Side-chain swaps in a minibinder against a Chloroflexota Rrf2 family transcriptional regulator

Target sequence: MRFWINRRTDYAIRVILGLAKYPPGTRIAAQQLSEDMLIPLSLLYSLLKDLIRAKLVKTYPGPKGGLELARPADQITLRDVIEAMDRLPQVSECVTEPGVCPFANACPVRRRWARIHRLVLRELERTTFADLVKETKQPFSTGRWEISTEV

Starting binder, 94 residues: DIDELADAMVNGKDAKEMENYLLYLRSKADDAEEVVKIVLKYVYKRQEKNGLSDEKEYLIYLFLAELLIDEDDIDPEEVAELFALAKKYYKKAQ

In silico complex, binder last:
Amino acid sequence: MRFWINRRTDYAIRVILGLAKYPPGTRIAAQQLSEDMLIPLSLLYSLLKDLIRAKLVKTYPGPKGGLELARPADQITLRDVIEAMDRLPQVSECVTEPGVCPFANACPVRRRWARIHRLVLRELERTTFADLVKETKQPFSTGRWEISTEV
Amino acid sequence: DIDELADAMVNGKDAKEMENYLLYLRSKADDAEEVVKIVLKYVYKRQEKNGLSDEKEYLIYLFLAELLIDEDDIDPEEVAELFALAKKYYKKAQ
Repeated sequence: MRFWINRRTDYAIRVILGLAKYPPGTRIAAQQLSEDMLIPLSLLYSLLKDLIRAKLVKTYPGPKGGLELARPADQITLRDVIEAMDRLPQVSECVTEPGVCPFANACPVRRRWARIHRLVLRELERTTFADLVKETKQPFSTGRWEISTEV
Repeated sequence: DIDELADAMVNGKDAKEMENYLLYLRSKADDAEEVVKIVLKYVYKRQEKNGLSDEKEYLIYLFLAELLIDEDDIDPEEVAELFALAKKYYKKAQ
């Protein structure tokens, strides 16, 4: 499946949104972020591996440490987070894979897929996490995240 | 340097401070197995003296399991044992 955002990427977006809600320079413990954003702690540790490698999240040690965004929320887009987790979504191989379709240069259907692809990328690139924070009306946190016996 | 961070990690005041150290250690290390080895070294040393709280044991084993699960040459049973330990200590910490 090359076409859609997977659940892991949805949680990664939730991580960045959660960190973006705090004032710049605020460091949040991962346990606290897990509780606030309703992200299983084990999954959060896994997501942080990719997000730190992509330089979207920074860590700091010690009693005053924790997590913060590696750059300001108005400089992080949905595209940035999606690319950190996987490839950008594809609408059709004809658009993204040269030579896959024998009619590529003459195909009017390919032209329509190419337009749709650009519209998707444009929206992902223009949507910043600063904008998304302003649009957030309800906190996600409902309390401590509990680890079930089915871990 | 990594030894000093691991020592500080096991001697931290609470589980949040320890977690901050663990995540930082992972962010600085190129080799997941090196992180596991150093963390366990200091965990075993602490267990010989005063021990660690159940909450700390839970977080350490959960962190190590998640650190190793994606490594190509790791025995899946080792990862499963770490998750089982994490579950055990989670229950004890309640």

The site on the regulator comprised helical residues (R8, A30, Q31, L41, S42, L43, Y45, S46, L48, K49, I52) and a stretch of strand and loop running from T59 to G66. In the starting design, binder helix 2 lay along that stretch and reached target A30, Q31 and Y45. Helix 4 rested on target Q31, L41, S42 and Y45, and binder D70, just beyond it, formed a salt bridge with target K49.

All structures and binding outcomes described here were computed, and none was measured. Each variant carried one swap in the binder and was compared with the parent sequence, meaning the best design up to that point.

Variant 1. A29F enlarged a binder loop residue that had no stable contact with the target. The swap was predicted to improve binding and was carried forward. F29 made no stable contact either, but the interface shifted: binder L67 settled against target Y45 and binder D70 hydrogen-bonded to target S42. Binder A15, K16 and R26 lost hydrogen bonds, and R26 came near the like charge of target K49. The benefit was presumably indirect, perhaps through the binder's own packing.

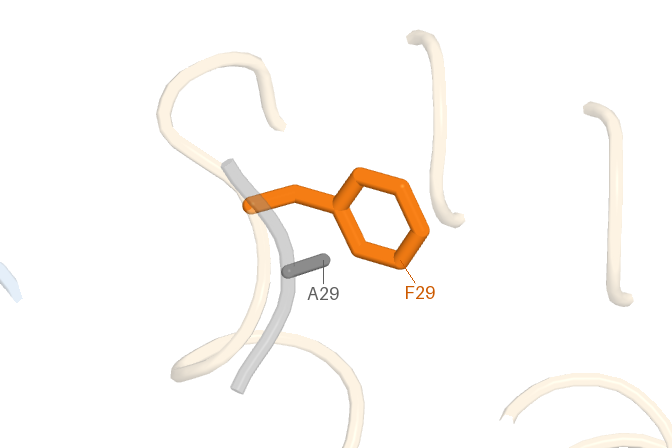
A29F, with no target residue near enough to draw; in the close-ups the old side chain is gray, the new one orange and target residues blue. These views use one predicted model apiece and draw its polar contacts as dashes; the text counts only contacts that most of the models share.

Variant 2. E66H replaced a helix 4 glutamate that lay against target Y45. It was predicted to impair binding severely, and no reliable complex was obtained. In this parent sequence, the bulkier, largely neutral ring may have fitted poorly beside the tyrosine.

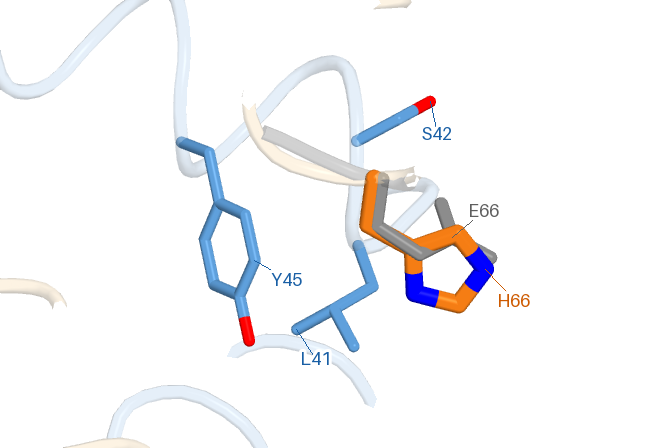
E66H laid onto the earlier design's pose, with target L41, S42 and Y45.

Variant 3. I69A shortened a helix 4 residue that only grazed target S42. The model predicted improved binding, and the swap joined A29F in the parent sequence. A69 still grazed S42, while binder E66 gained packing on target L41 and binder D70 on target L43. Removing the branched side chain may have let this end of the helix sit closer.

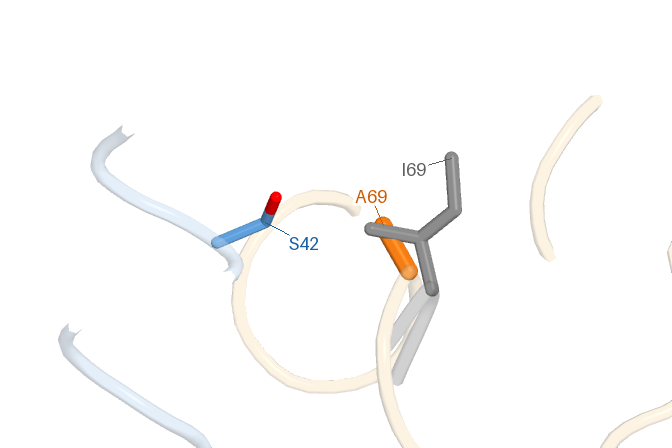
I69A beside target S42.

Variant 4. F63W enlarged a helix 4 ring that rested on target Q31. Binding was predicted to be greatly impaired, with no dependable placement of the binder. The larger indole probably did not fit the space available to phenylalanine.

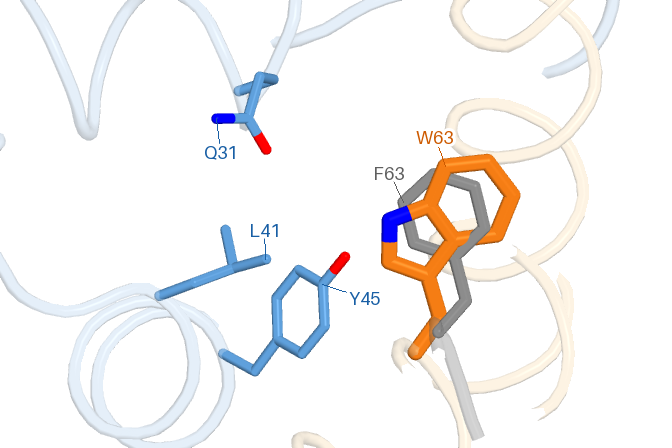
F63W with target Q31, L41 and Y45.

Variant 5. L5K put a charge in helix 1, where leucine had brushed target P61. This was predicted to impair binding sharply and left the binder's position uncertain. So slight a contact hardly explained the loss; the leucine may instead have supported the binder's hydrophobic core.

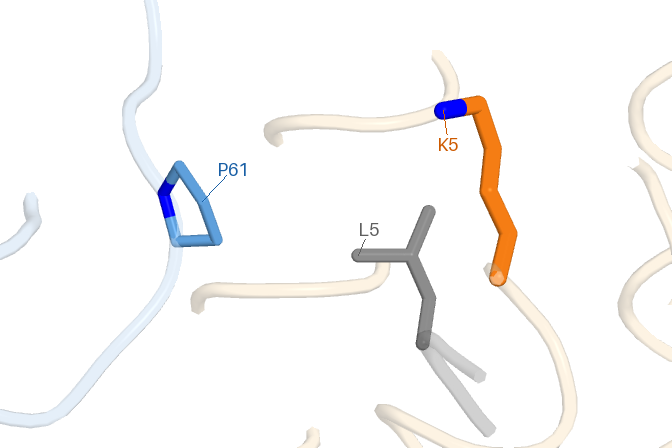
L5K near target P61.

Variant 6. E17M removed a helix 2 carboxylate whose side chain lay against target G62 and P63. A large impairment of binding was predicted, and no convincing complex formed. The glutamate had no salt bridge with the target to lose, but an exposed position beside this loop may have suited a polar residue.

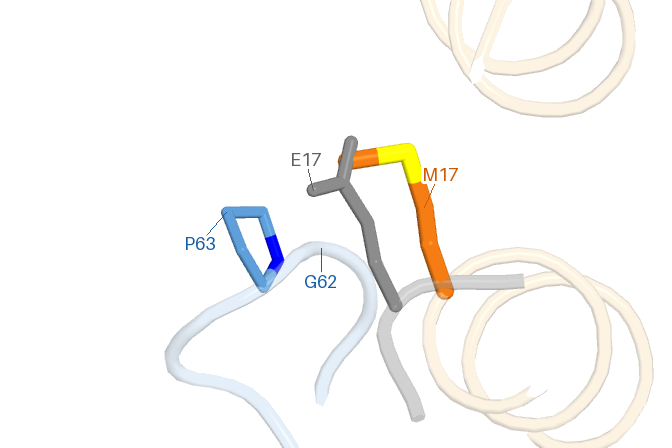
E17M with target G62 and P63.

Variant 7. E19Q exchanged an acid for its amide in helix 2. E19 had hydrogen-bonded to the backbone of target A30 and Q31 and to target Y45, while packing against these residues. Despite the similar shape, the swap was predicted to impair binding severely, leaving no trustworthy binding mode. A carboxylate accepts hydrogen bonds through both oxygens, and replacing one with a donor probably broke the network.

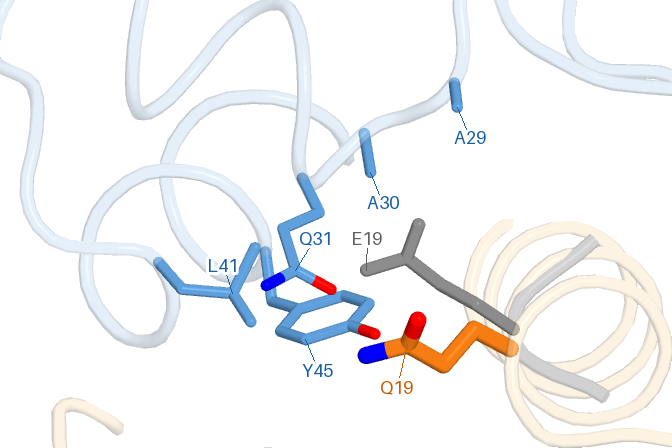
E19Q with target A29, A30, Q31, L41 and Y45.

Variant 8. E19K reversed the charge of the same glutamate, held by target A30, Q31 and Y45. The prediction was again for heavily impaired binding, without a well-defined complex. Lysine's ammonium group cannot accept hydrogen bonds, so it was likely a poor partner for backbone NH groups.

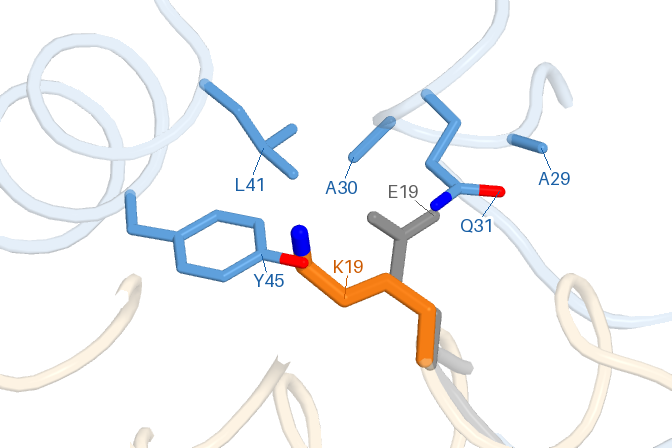
E19K laid onto the earlier design's pose, with target A29, A30, Q31, L41 and Y45.

Variant 9. Y21F removed the hydroxyl from a helix 2 ring that lay against target P61 and G62. This small change was predicted to impair binding greatly, and the binder could not be placed reliably. The contacts offered no explanation, since the hydroxyl had no hydrogen bond to the target.

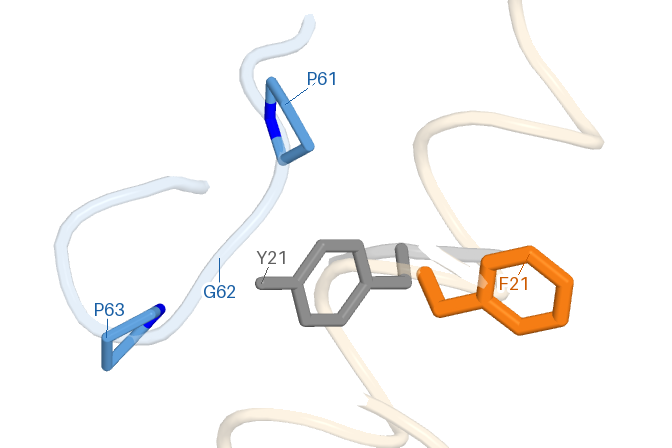
Y21F laid onto the earlier design's pose, with target P61, G62 and P63.

Variant 10. Y24E substituted an acid for the helix 2 tyrosine that covered target T59, Y60 and P61. Predicted binding was badly impaired, and no credible complex emerged. Aromatic rings pack well on proline, and a smaller, charged side chain probably could not replace that broad surface.

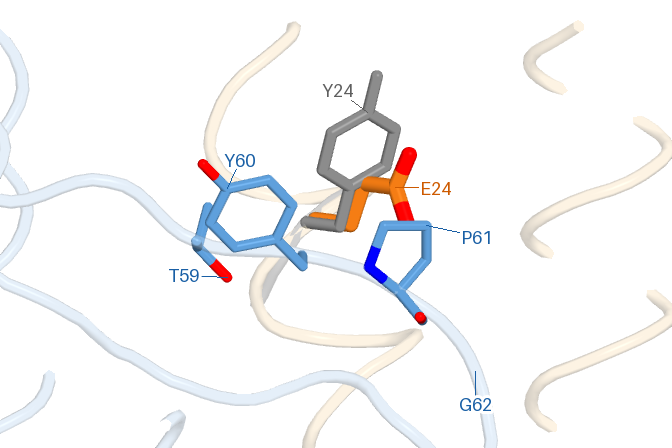
Y24E laid onto the earlier design's pose, with target T59, Y60, P61 and G62.

Variant 11. S27N enlarged a helix 2 serine that sat against target I52. The swap was predicted to impair binding by a wide margin. N27 still met I52, but binder F63 lost its contact with target Q31. A larger polar group against this hydrophobic residue may have nudged the binder out of position.

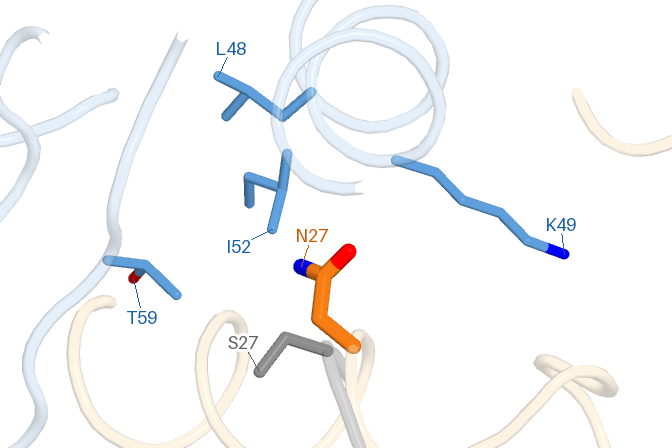
S27N with target L48, K49, I52 and T59.

Variant 12. S27G removed the serine side chain that lay on target I52. Binding was predicted to be impaired, though less than with asparagine. G27 made only marginal contact with I52. Binder L23 moved from target Y45 to L48, binder L62 gained target L41 and S42, and binder F63 again left target Q31. Binder R26 also drew away from target K49. Glycine probably left a gap and loosened the helix, so both swaps suggested a need for a small side chain here.

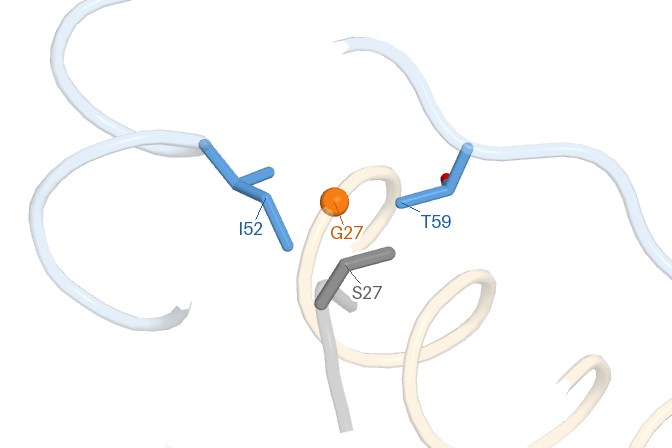
S27G with target I52 and T59.

Variant 13. E19N placed a shorter amide where glutamate had bonded to target A30, Q31 and Y45. It was predicted to impair binding severely and gave no reliable complex. Asparagine lacked both the reach and the charge; together with glutamine and lysine, it pointed to a need for the carboxylate.

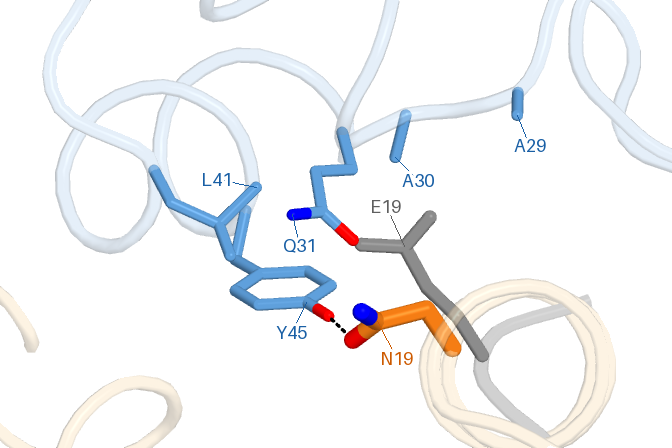
E19N with target A29, A30, Q31, L41 and Y45.

Variant 14. L67M exchanged a branched helix 4 side chain, which pressed on target Y45, for a flexible, unbranched one. The model predicted strongly impaired binding. M67 only skimmed Y45, and binder E66 lost its packing on target L41. Leucine's shape, beyond its hydrophobicity, appeared to matter.

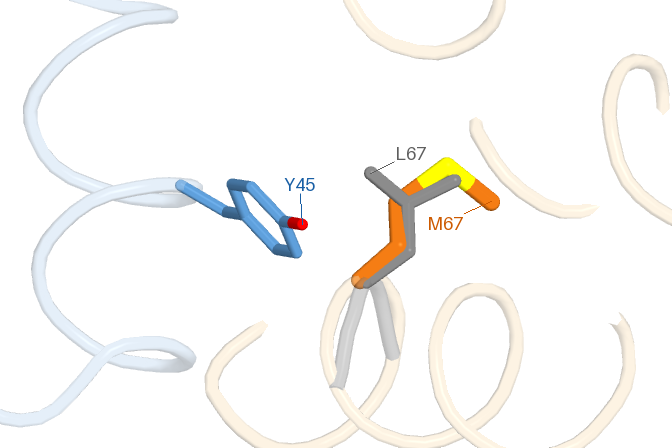
L67M beside target Y45.

Variant 15. E17L put a branched hydrocarbon in place of the glutamate lying on target G62 and P63. Binding was predicted to be far weaker, and the complex was poorly defined. As with methionine, losing a polar, charged group may have been responsible, although the contacts did not show why.

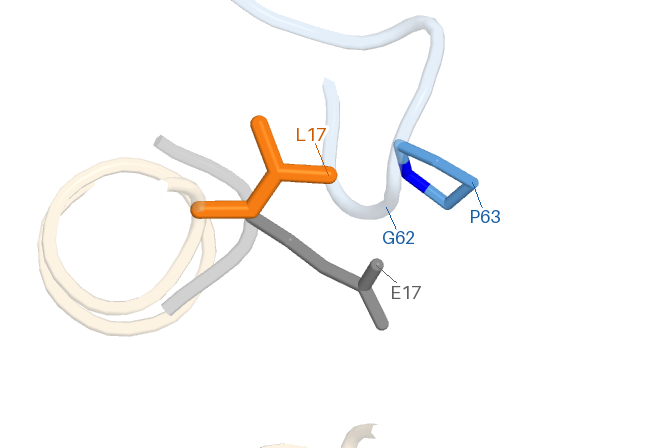
E17L laid onto the earlier design's pose, with target G62 and P63.

Variant 16. E66H was tried again, now in a parent sequence carrying I69A, where E66 packed on target L41 and Y45 and hydrogen-bonded to the backbone of target S42. This time it was predicted to improve binding and was kept. H66 retained the packing and made its own hydrogen bond to S42. Binder D70 gave up hydrogen bonds to target S42 and the L43 backbone, but gained a salt bridge with target R8 and packing on target S46. Only I69A distinguished this design from variant 2, suggesting that the smaller residue let helix 4 settle in a way that accommodated histidine.

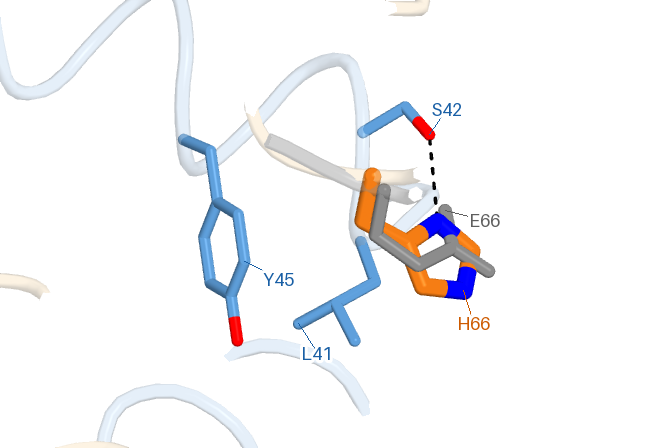
E66H with target L41, S42 and Y45.

Variant 17. L62H altered a helix 4 leucine that by now had no persistent target contact. The swap was predicted to leave binding essentially unchanged and was not adopted. H62 lightly touched target Q31 and L41, apparently too little to matter.

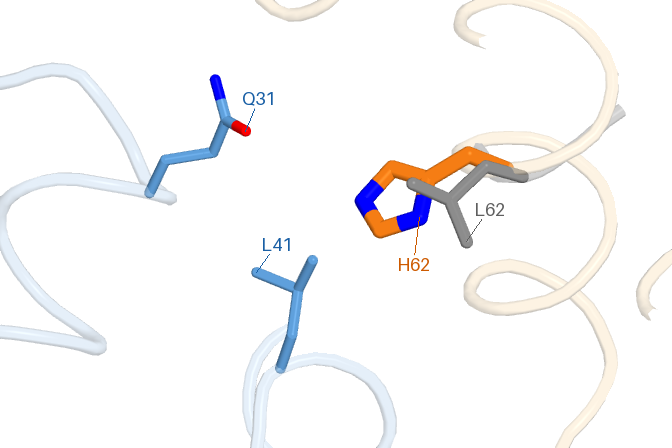
L62H with target Q31 and L41.

Variant 18. L67Y introduced an aromatic ring where leucine rested on target Y45. It was predicted to impair binding drastically, with no dependable complex. Tyrosine was probably too bulky, which, like the methionine result, suggested a space shaped for leucine.

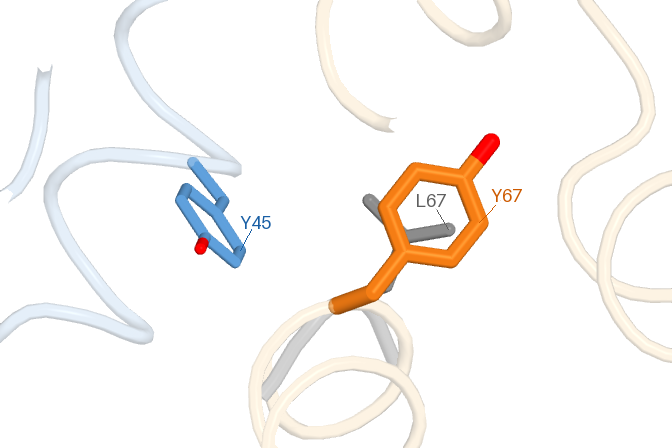
L67Y beside target Y45.

The best design was variant 16, which combined A29F, I69A and E66H. Its interface was modelled with confidence, and it was predicted to bind far better than the starting design.

Final binder: DIDELADAMVNGKDAKEMENYLLYLRSKFDDAEEVVKIVLKYVYKRQEKNGLSDEKEYLIYLFLAHLLADEDDIDPEEVAELFALAKKYYKKAQ

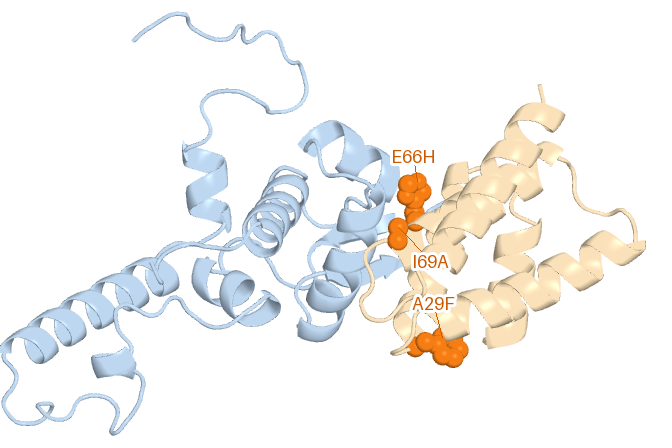
The final complex, with the target pale blue, the binder pale orange and side chains that differ from the start as orange spheres.

For this target, the predictions favored a helix 2 anchored by the carboxylate of binder E19, bonded to target Y45 and the backbone of target A30 and Q31. Along the target's T59 to G65 stretch, they favored tyrosines at binder 21 and 24 and glutamate at 17, accompanied by binder N20, which bonded to the backbone of target G62 and G65 but was never varied. Binder 27 needed a small side chain against target I52, with serine preferred to glycine or asparagine.

On helix 4, the predictions favored close packing around target Y45 by binder F63, H66 and L67, with histidine helping only once alanine occupied position 69. The acidic binder residues D70 and E71, also never varied, paired with target R8 and K49 in the final model. Phenylalanine at binder 29 helped without a stable target contact, and position 62 tolerated histidine. The changes to avoid were an amide or positive charge at 19, hydrophobic replacements at 17, loss of either helix 2 tyrosine, larger rings at 63 or 67, methionine at 67 and lysine at 5.